# Design review: a minibinder against CheY

The target is the chemotaxis protein CheY.

Target sequence: MARILIADDALFARLLLRKIFTDAGHEVVGEASTGREAVERYAELHPDLVTLDIIMPDMDGITALKKIREIDPNARIIMITSVDSYKKLVECIEAGASGYIVKPFEPADVIKEVERVLKSRDRAGRGSES

Starting binder: MSKRPVKNILDSWIRGAKDGTLDVVKAAAEFEAILANPQDTRDMIDAVDQVVNGGELELFKPENADQERRILEFLRDFKTLGKLELQ

Here is the predicted structure of the unmutated complex.
């Protein structure tokens, strides 16, 4: 069971992801509809994982990804977005994204990616660090 | 709310999303009510399919590719969620 923050400006995208995660036994600890809110809620909630759409008002998801990685170098961040661009994929991976899912997606593929990211060596027994 | 139908609700959602006037609180309540009723969920999935696959998206005249993408994502997200609720 992981504590997940969802960031997407579309109401129905957040409702869909929330159901996918809760059906899989995870807890959705918060939602954000802008990149700025995602950064703020990450710092407030300390989730195990955050999902970010790229296209959001005010601050986009790539900027939010970078700021969250500045706050927490061990942040687990999966991009879930309609942006299907090799350049954006590379930019996100280079900025430290843990995964990248292009919409539309199958729910099972989202859960598979989430669980892969959570099972990385970072999830188990990491000294709490700093 | 079997008659009037989920299609009228869908139409209002699409127009609100296009115009930026969608009342998200009302839409969320309508969404939850539809998902609580399996027949309404099936009817809405059918209505979404008519928009996406039956050419009805043209009736809303998306003004640009970004608006068309937003409408299609919204419709696909609902369809996926509806199928999960029925399974």
């Amino acid at each position: 069971m992981a504590r997940i923050l969802i960031a997407d400006d579309a109401l129905f995208a957040r409702l869909l992801l929330r159901k996918i995660f809760t059906d899989a036994g995870h807890e959705v600890v918060g939602e954000a509809s802008t990149g700025r809110e995602a950064v703020e809620r990450y710092a407030e909630l300390h989730p195990d994982l955050v999902t970010l759409d790229i296209i959001m008002p005010d601050m986009d998801g790539i900027t939010a990804l970078k700021k969250i990685r500045e706050i927490d170098p061990n942040a687990r961040i999966i991009m879930i977005t309609s942006v299907d661009s090799y350049k954006k994929l590379v930019e996100c991976i280079e900025a430290g994204a843990s995964g990248y899912i292009v919409k539309p997606f199958e729910p099972a593929d989202v859960i598979k990616e989430v669980e892969r990211v959570l099972k990385s060596r970072d999830r188990a027994g990491r000294g709490s660090e700093s | 709310m079997s008659k009037r139908p989920v299609k009228n609700i869908l139409d209002s959602w699409i127009r609100g999303a296009k115009d930026g006037t969608l009342d998200v609180v009302k839409a969320a309540a309508e969404f939850e009510a539809i998902l609580a009723n399996p027949q309404d969920t099936r009817d809405m999935i059918d209505a979404v399919d008519q928009v996406v696959n039956g050419g009805e998206l043209e009736l809303f005249k998306p003004e640009n590719a970004d608006q068309e993408r937003r409408i299609l994502e919204f419709l696909r997200d609902f369809k996926t969620l509806g199928k999960l609720e029925l399974q």

All structures and binding outcomes here are computed predictions, not measurements.

## Helices 2 and 5 against target F12, L16 and K19

Round 1 applies E32D+F74V+D77Y to the starting binder, the first parent. Binder E32 has no steady contact, F74 rests on target F12, and D77 lies against target F12, A13 and L16. The variant is predicted to bind worse. It has no reliable pose, so contacts cannot explain why.

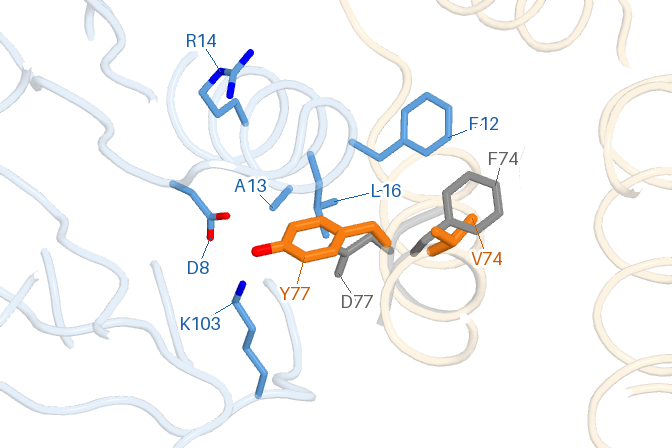
D77Y and F74V laid onto the parent's pose near target F12, A13 and L16, with old side chains gray, new ones orange and target residues blue. In every panel, a dashed line is a polar contact in that particular model; some don't hold up in repeat predictions, and the text doesn't count them.

Round 2 tries F74K+L84F+E85Y. In the parent, F74 touches target F12, L84 meets target K19 and P107, and E85 forms a salt bridge with that lysine. The predicted advantage goes to the parent. The variant's placement is uncertain, though a charge beside a phenyl ring and a lost acid could both be costly.

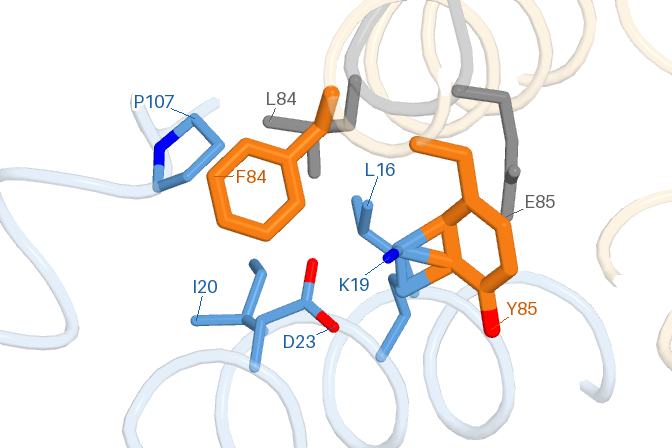
L84F and E85Y near target K19, I20 and P107.

Round 3 makes F31W+R69L+D77Y. Binder F31 covers target F12 and L15, R69 hydrogen-bonds to target S82, and D77 meets target F12, A13 and L16. Computed affinity stands below the parent's. No dependable pose emerges. D77Y is shared with round 1, but neither round isolates it.

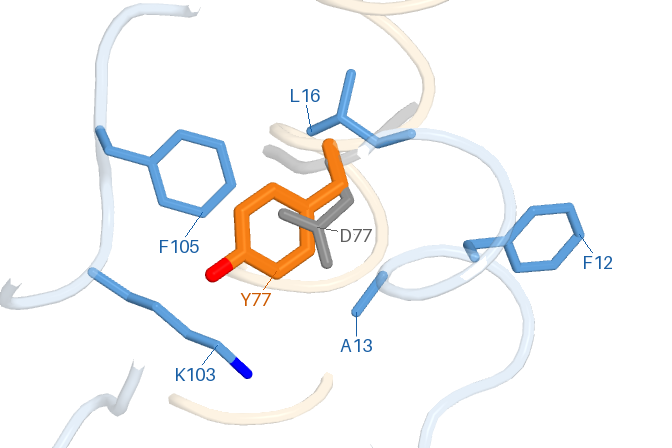
D77Y among target F12, A13, L16 and K103.

Round 4 combines F31L+R70K+D77S. Binder F31 and D77 both lean on target F12, while R70 has no lasting contact. This binder is expected to stick less well than the parent, so the starting design stays. Again, the pose is too uncertain to suggest a cause.

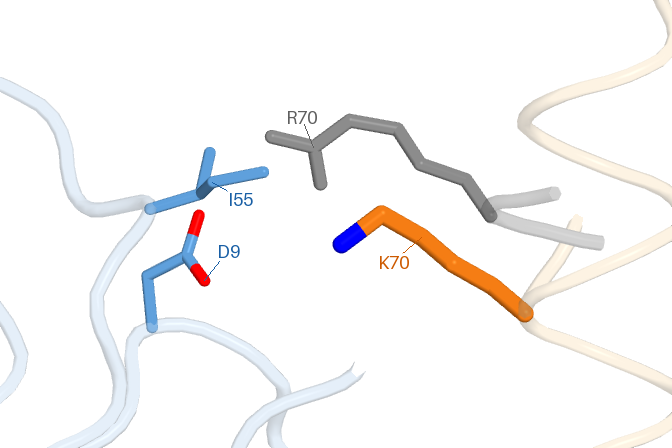
R70K near target D9 and I55.

## Around target L11, F12 and P104

Round 5 introduces A28Q+R76H+F78L. Binder A28 grazes target L11, R76 grazes target P104, and F78 makes no steady contact. The prediction is a large improvement, and this variant becomes the parent.

Q28 now packs against target L11 and L15, H76 rests on target P104 and hydrogen-bonds to the backbone of F105, and L78 reaches target F12. Binder V24 also gains contact with target L11. Fuller coverage of this nonpolar surface probably helps, though no single change can take the credit.

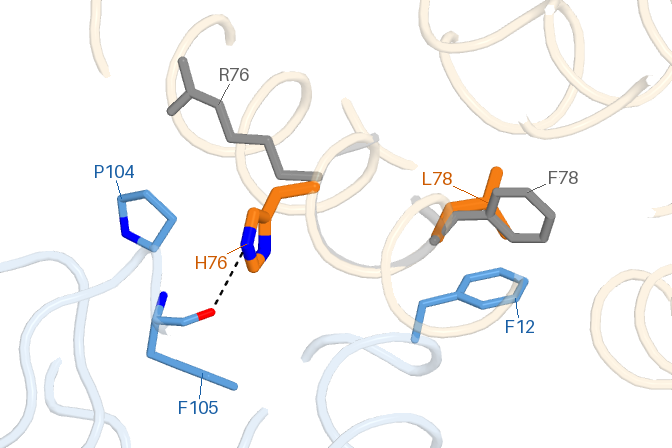
R76H and F78L with target F12, P104 and F105.

Round 6 tests F74A, replacing a ring that lies against target F12. The variant is predicted to bind far worse. A74 only brushes F12, and new salt bridges from binder R70 to target D9 and binder E85 to target K19 do not compensate. This parent seems to depend on the aromatic packing.

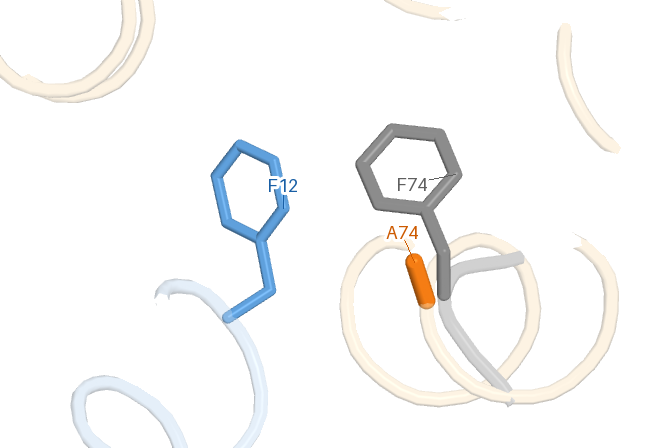
F74A beside target F12.

Round 7 makes Q28W in helix 2, where glutamine spans target L11 and L15. The parent holds a large predicted advantage. W28 keeps only the L15 contact, and binder W13 loses target F12, suggesting that the bulky ring disturbs the surrounding fit.

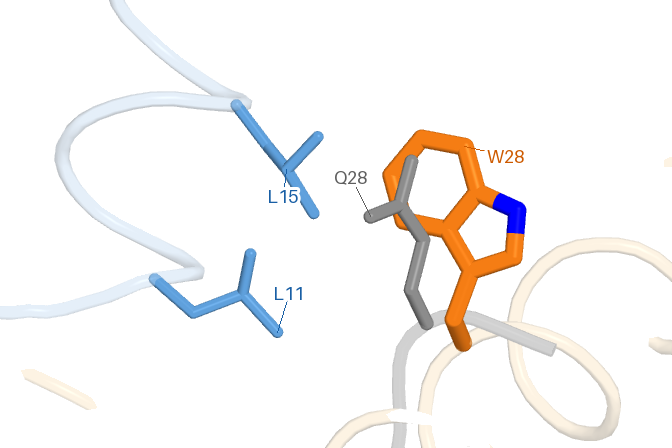
Q28W with target L11 and L15.

## Helix 5 along target L16

Round 8 tries L81F, at a leucine lying against target L15, L16 and K19. Modelled affinity is about level with the parent's, and the change is not kept. F81 has the same partners, while binder A27 gains target F12 and E85 pairs with target K19. The site apparently accepts either hydrophobic side chain.

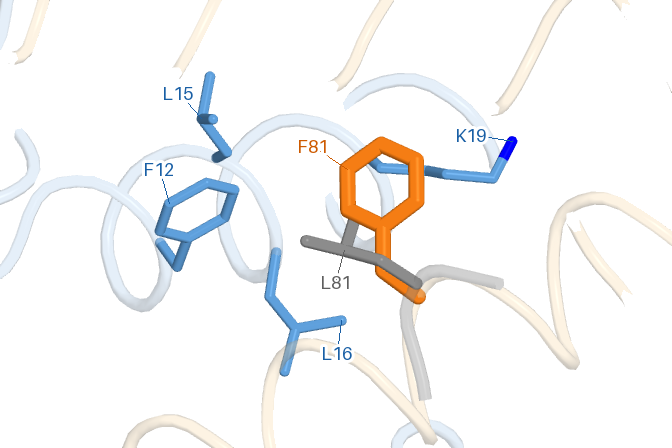
L81F against target L15, L16 and K19.

Round 9 puts L81W into the same patch of target L15, L16 and K19. This binder is expected to stick far less well than the parent. W81 touches the same residues, so the contacts do not explain the drop. Tryptophan may exceed the room that accommodates leucine or phenylalanine.

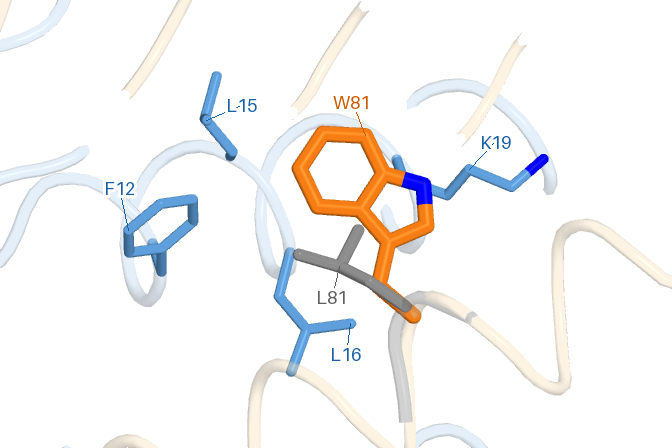
L81W against target L15, L16 and K19.

Round 10 combines A27S+H76W+D77S. Binder A27 skims target L11 and F12, H76 engages target P104 and the F105 backbone, and D77 touches target F12 and L16. The prediction is essentially no change, and the parent stays. S27 still only skims its neighbors. W76 spreads over target L16, K103, P104 and F105 without the hydrogen bond, while S77 keeps only target F12. Gains and losses may cancel.

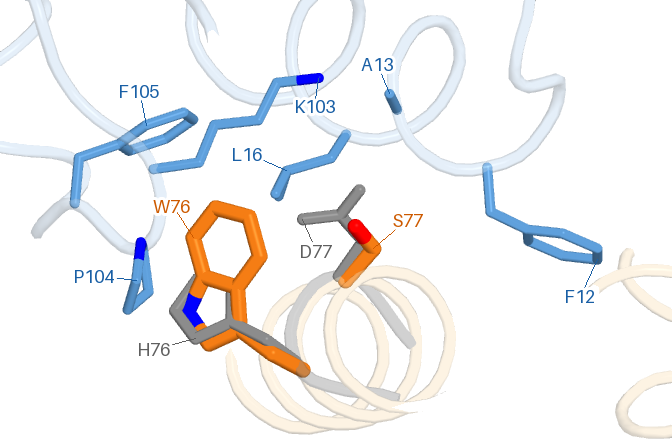
H76W and D77S with target F12, L16, P104 and F105.

## Helix 1 and the edge at target P107

Round 11 makes A17V, at a helix 1 position with no steady target contact. The variant is predicted to bind better and becomes the parent. V17 has no steady contact either, so the interface offers no direct explanation. The larger side chain might improve packing within the binder.

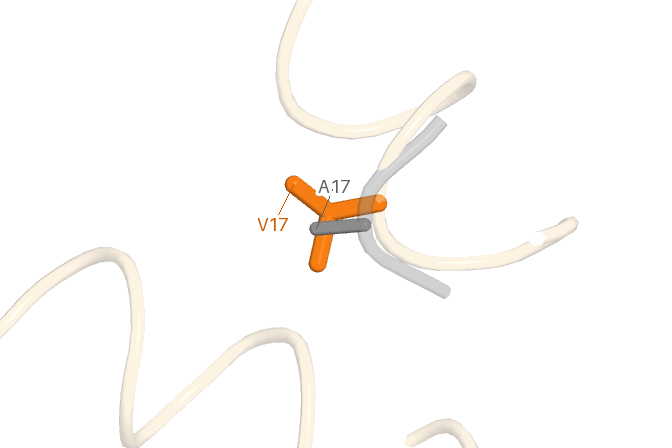
A17V, with no target residue close enough to draw.

Round 12 tests T80S, where threonine touches target L16 and P107. Predicted binding favors the parent. S80 retains the leucine contact but loses the proline, so threonine's methyl group likely helps fill the space between these nonpolar residues.

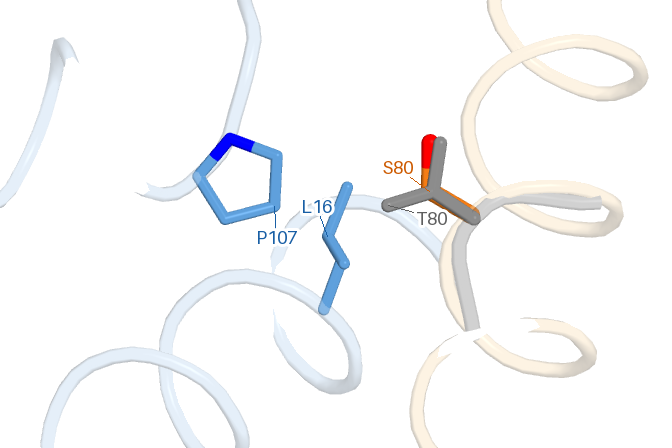
T80S with target L16 and P107.

## The rim at target L11

Round 13 tries L22F, in a binder loop that lightly touches target L11 and F12. Computed affinity falls below the parent's. F22 packs against both, and binder Q28 regains a lapsed contact with target L11. However, binder R69 loses its packing on target I55. The ring may shift the binder, improving one edge at the expense of another.

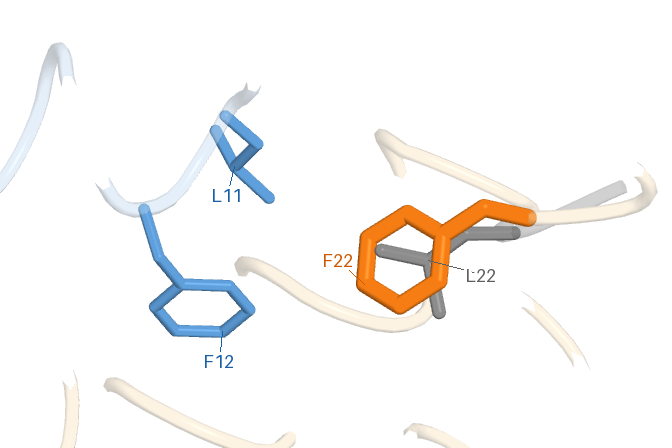
L22F beside target L11 and F12.

Round 14 makes V24E, at a helix 2 valine resting on target L11. This binder is expected to stick better than the parent and replaces it. E24 keeps the L11 contact and adds a salt bridge to target R14. Glutamate probably suits this rim because its methylene groups can cover the leucine while its charged tip reaches the arginine.

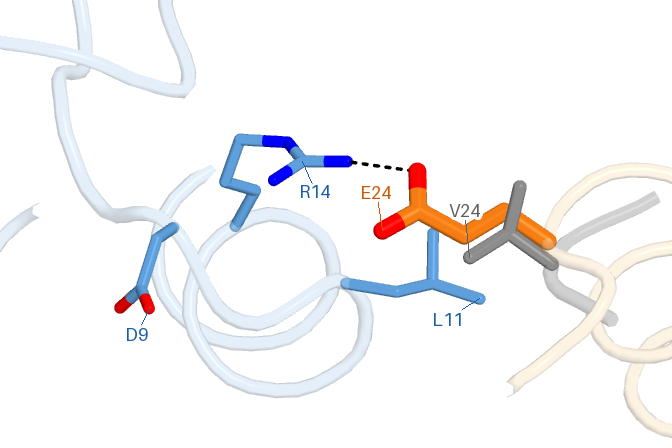
V24E with target D9, L11 and R14.

## The center at target F12 and L15

Round 15 combines N37D+F74A+D77S. Binder N37 sits in a loop without steady contact, F74 meets target F12, and D77 meets target F12 and L16. The prediction shows little difference from the parent, which is retained. D37 remains unengaged, S77 keeps both partners, and A74 hardly reaches target F12.

The contacts do not explain why F74A, so costly alone, is tolerated here. The accompanying changes or the newer parent may compensate.

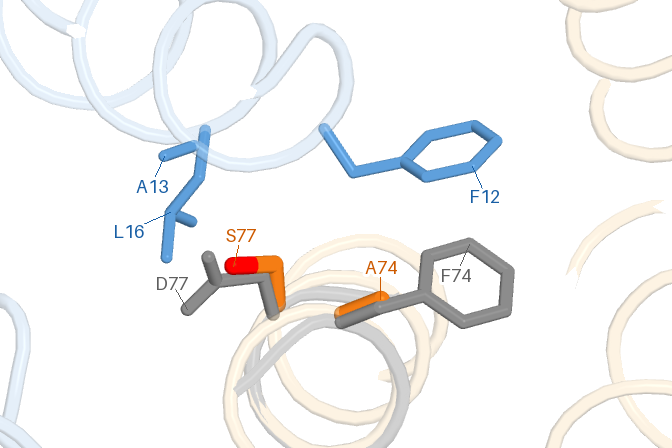
D77S and F74A near target F12, A13 and L16.

Round 16 tries F31L+A65E+L81F. Binder F31 covers target F12 and L15, A65 has no regular partner, and L81 lies on target L15, L16 and K19. The variant is predicted to bind worse. L31 loses target L15, E65 stays unengaged, and F81 keeps its partners. Target F12 gains binder L22 and A27 but loses D77, and binder E85 pairs with target K19. Since L81F alone is roughly neutral in round 8, F31L is a plausible but unproven cause.

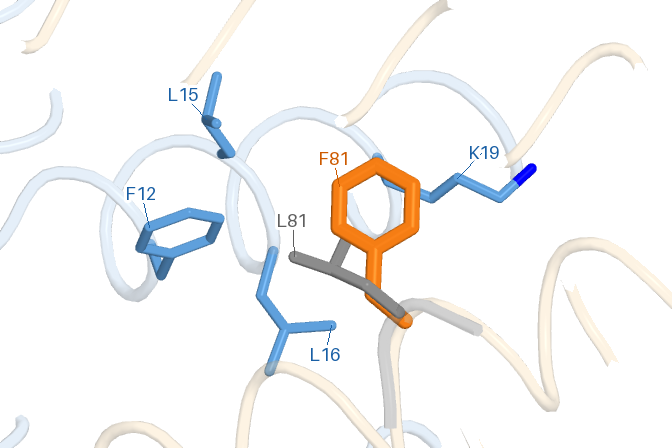
L81F with target F12, L15, L16 and K19.

## The whole interface

The best design comes from round 14. It carries A17V+V24E+A28Q+R76H+F78L and is predicted to bind far better than the start, with a confidently modelled interface.

Final binder: MSKRPVKNILDSWIRGVKDGTLDEVKAQAEFEAILANPQDTRDMIDAVDQVVNGGELELFKPENADQERRILEFLHDLKTLGKLELQ

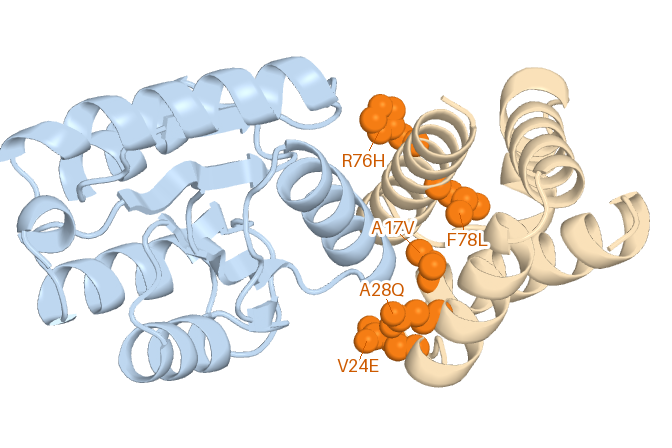
The final complex, with the target pale blue, the binder pale orange and side chains that differ from the start as orange spheres.

The predictions favor a largely hydrophobic enclosure for target F12, built from binder W13, F31, F74 and L78, with D77 alongside. Binder T80, L81 and L84 extend the packing across target L15, L16, K19 and P107. Threonine is preferred to serine at 80, and either leucine or phenylalanine serves at 81.

At the rim, they favor glutamate at 24 facing target R14. Binder Q28 on target L15 and H76 on target P104 are supported as a group with L78, although the H76 hydrogen bond is absent from the final model. Binder R69 meets target I55, and E73 engages target S82 and K103, but neither is tested alone. Away from the contacts, valine is preferred to alanine at 17.

The predictions argue against tryptophan at 28 or 81, phenylalanine at 22, and trimming F74 on its own, with more tentative caution about shrinking F31. They favor side chains that fit the existing packing, since added bulk can gain contacts while lowering predicted affinity.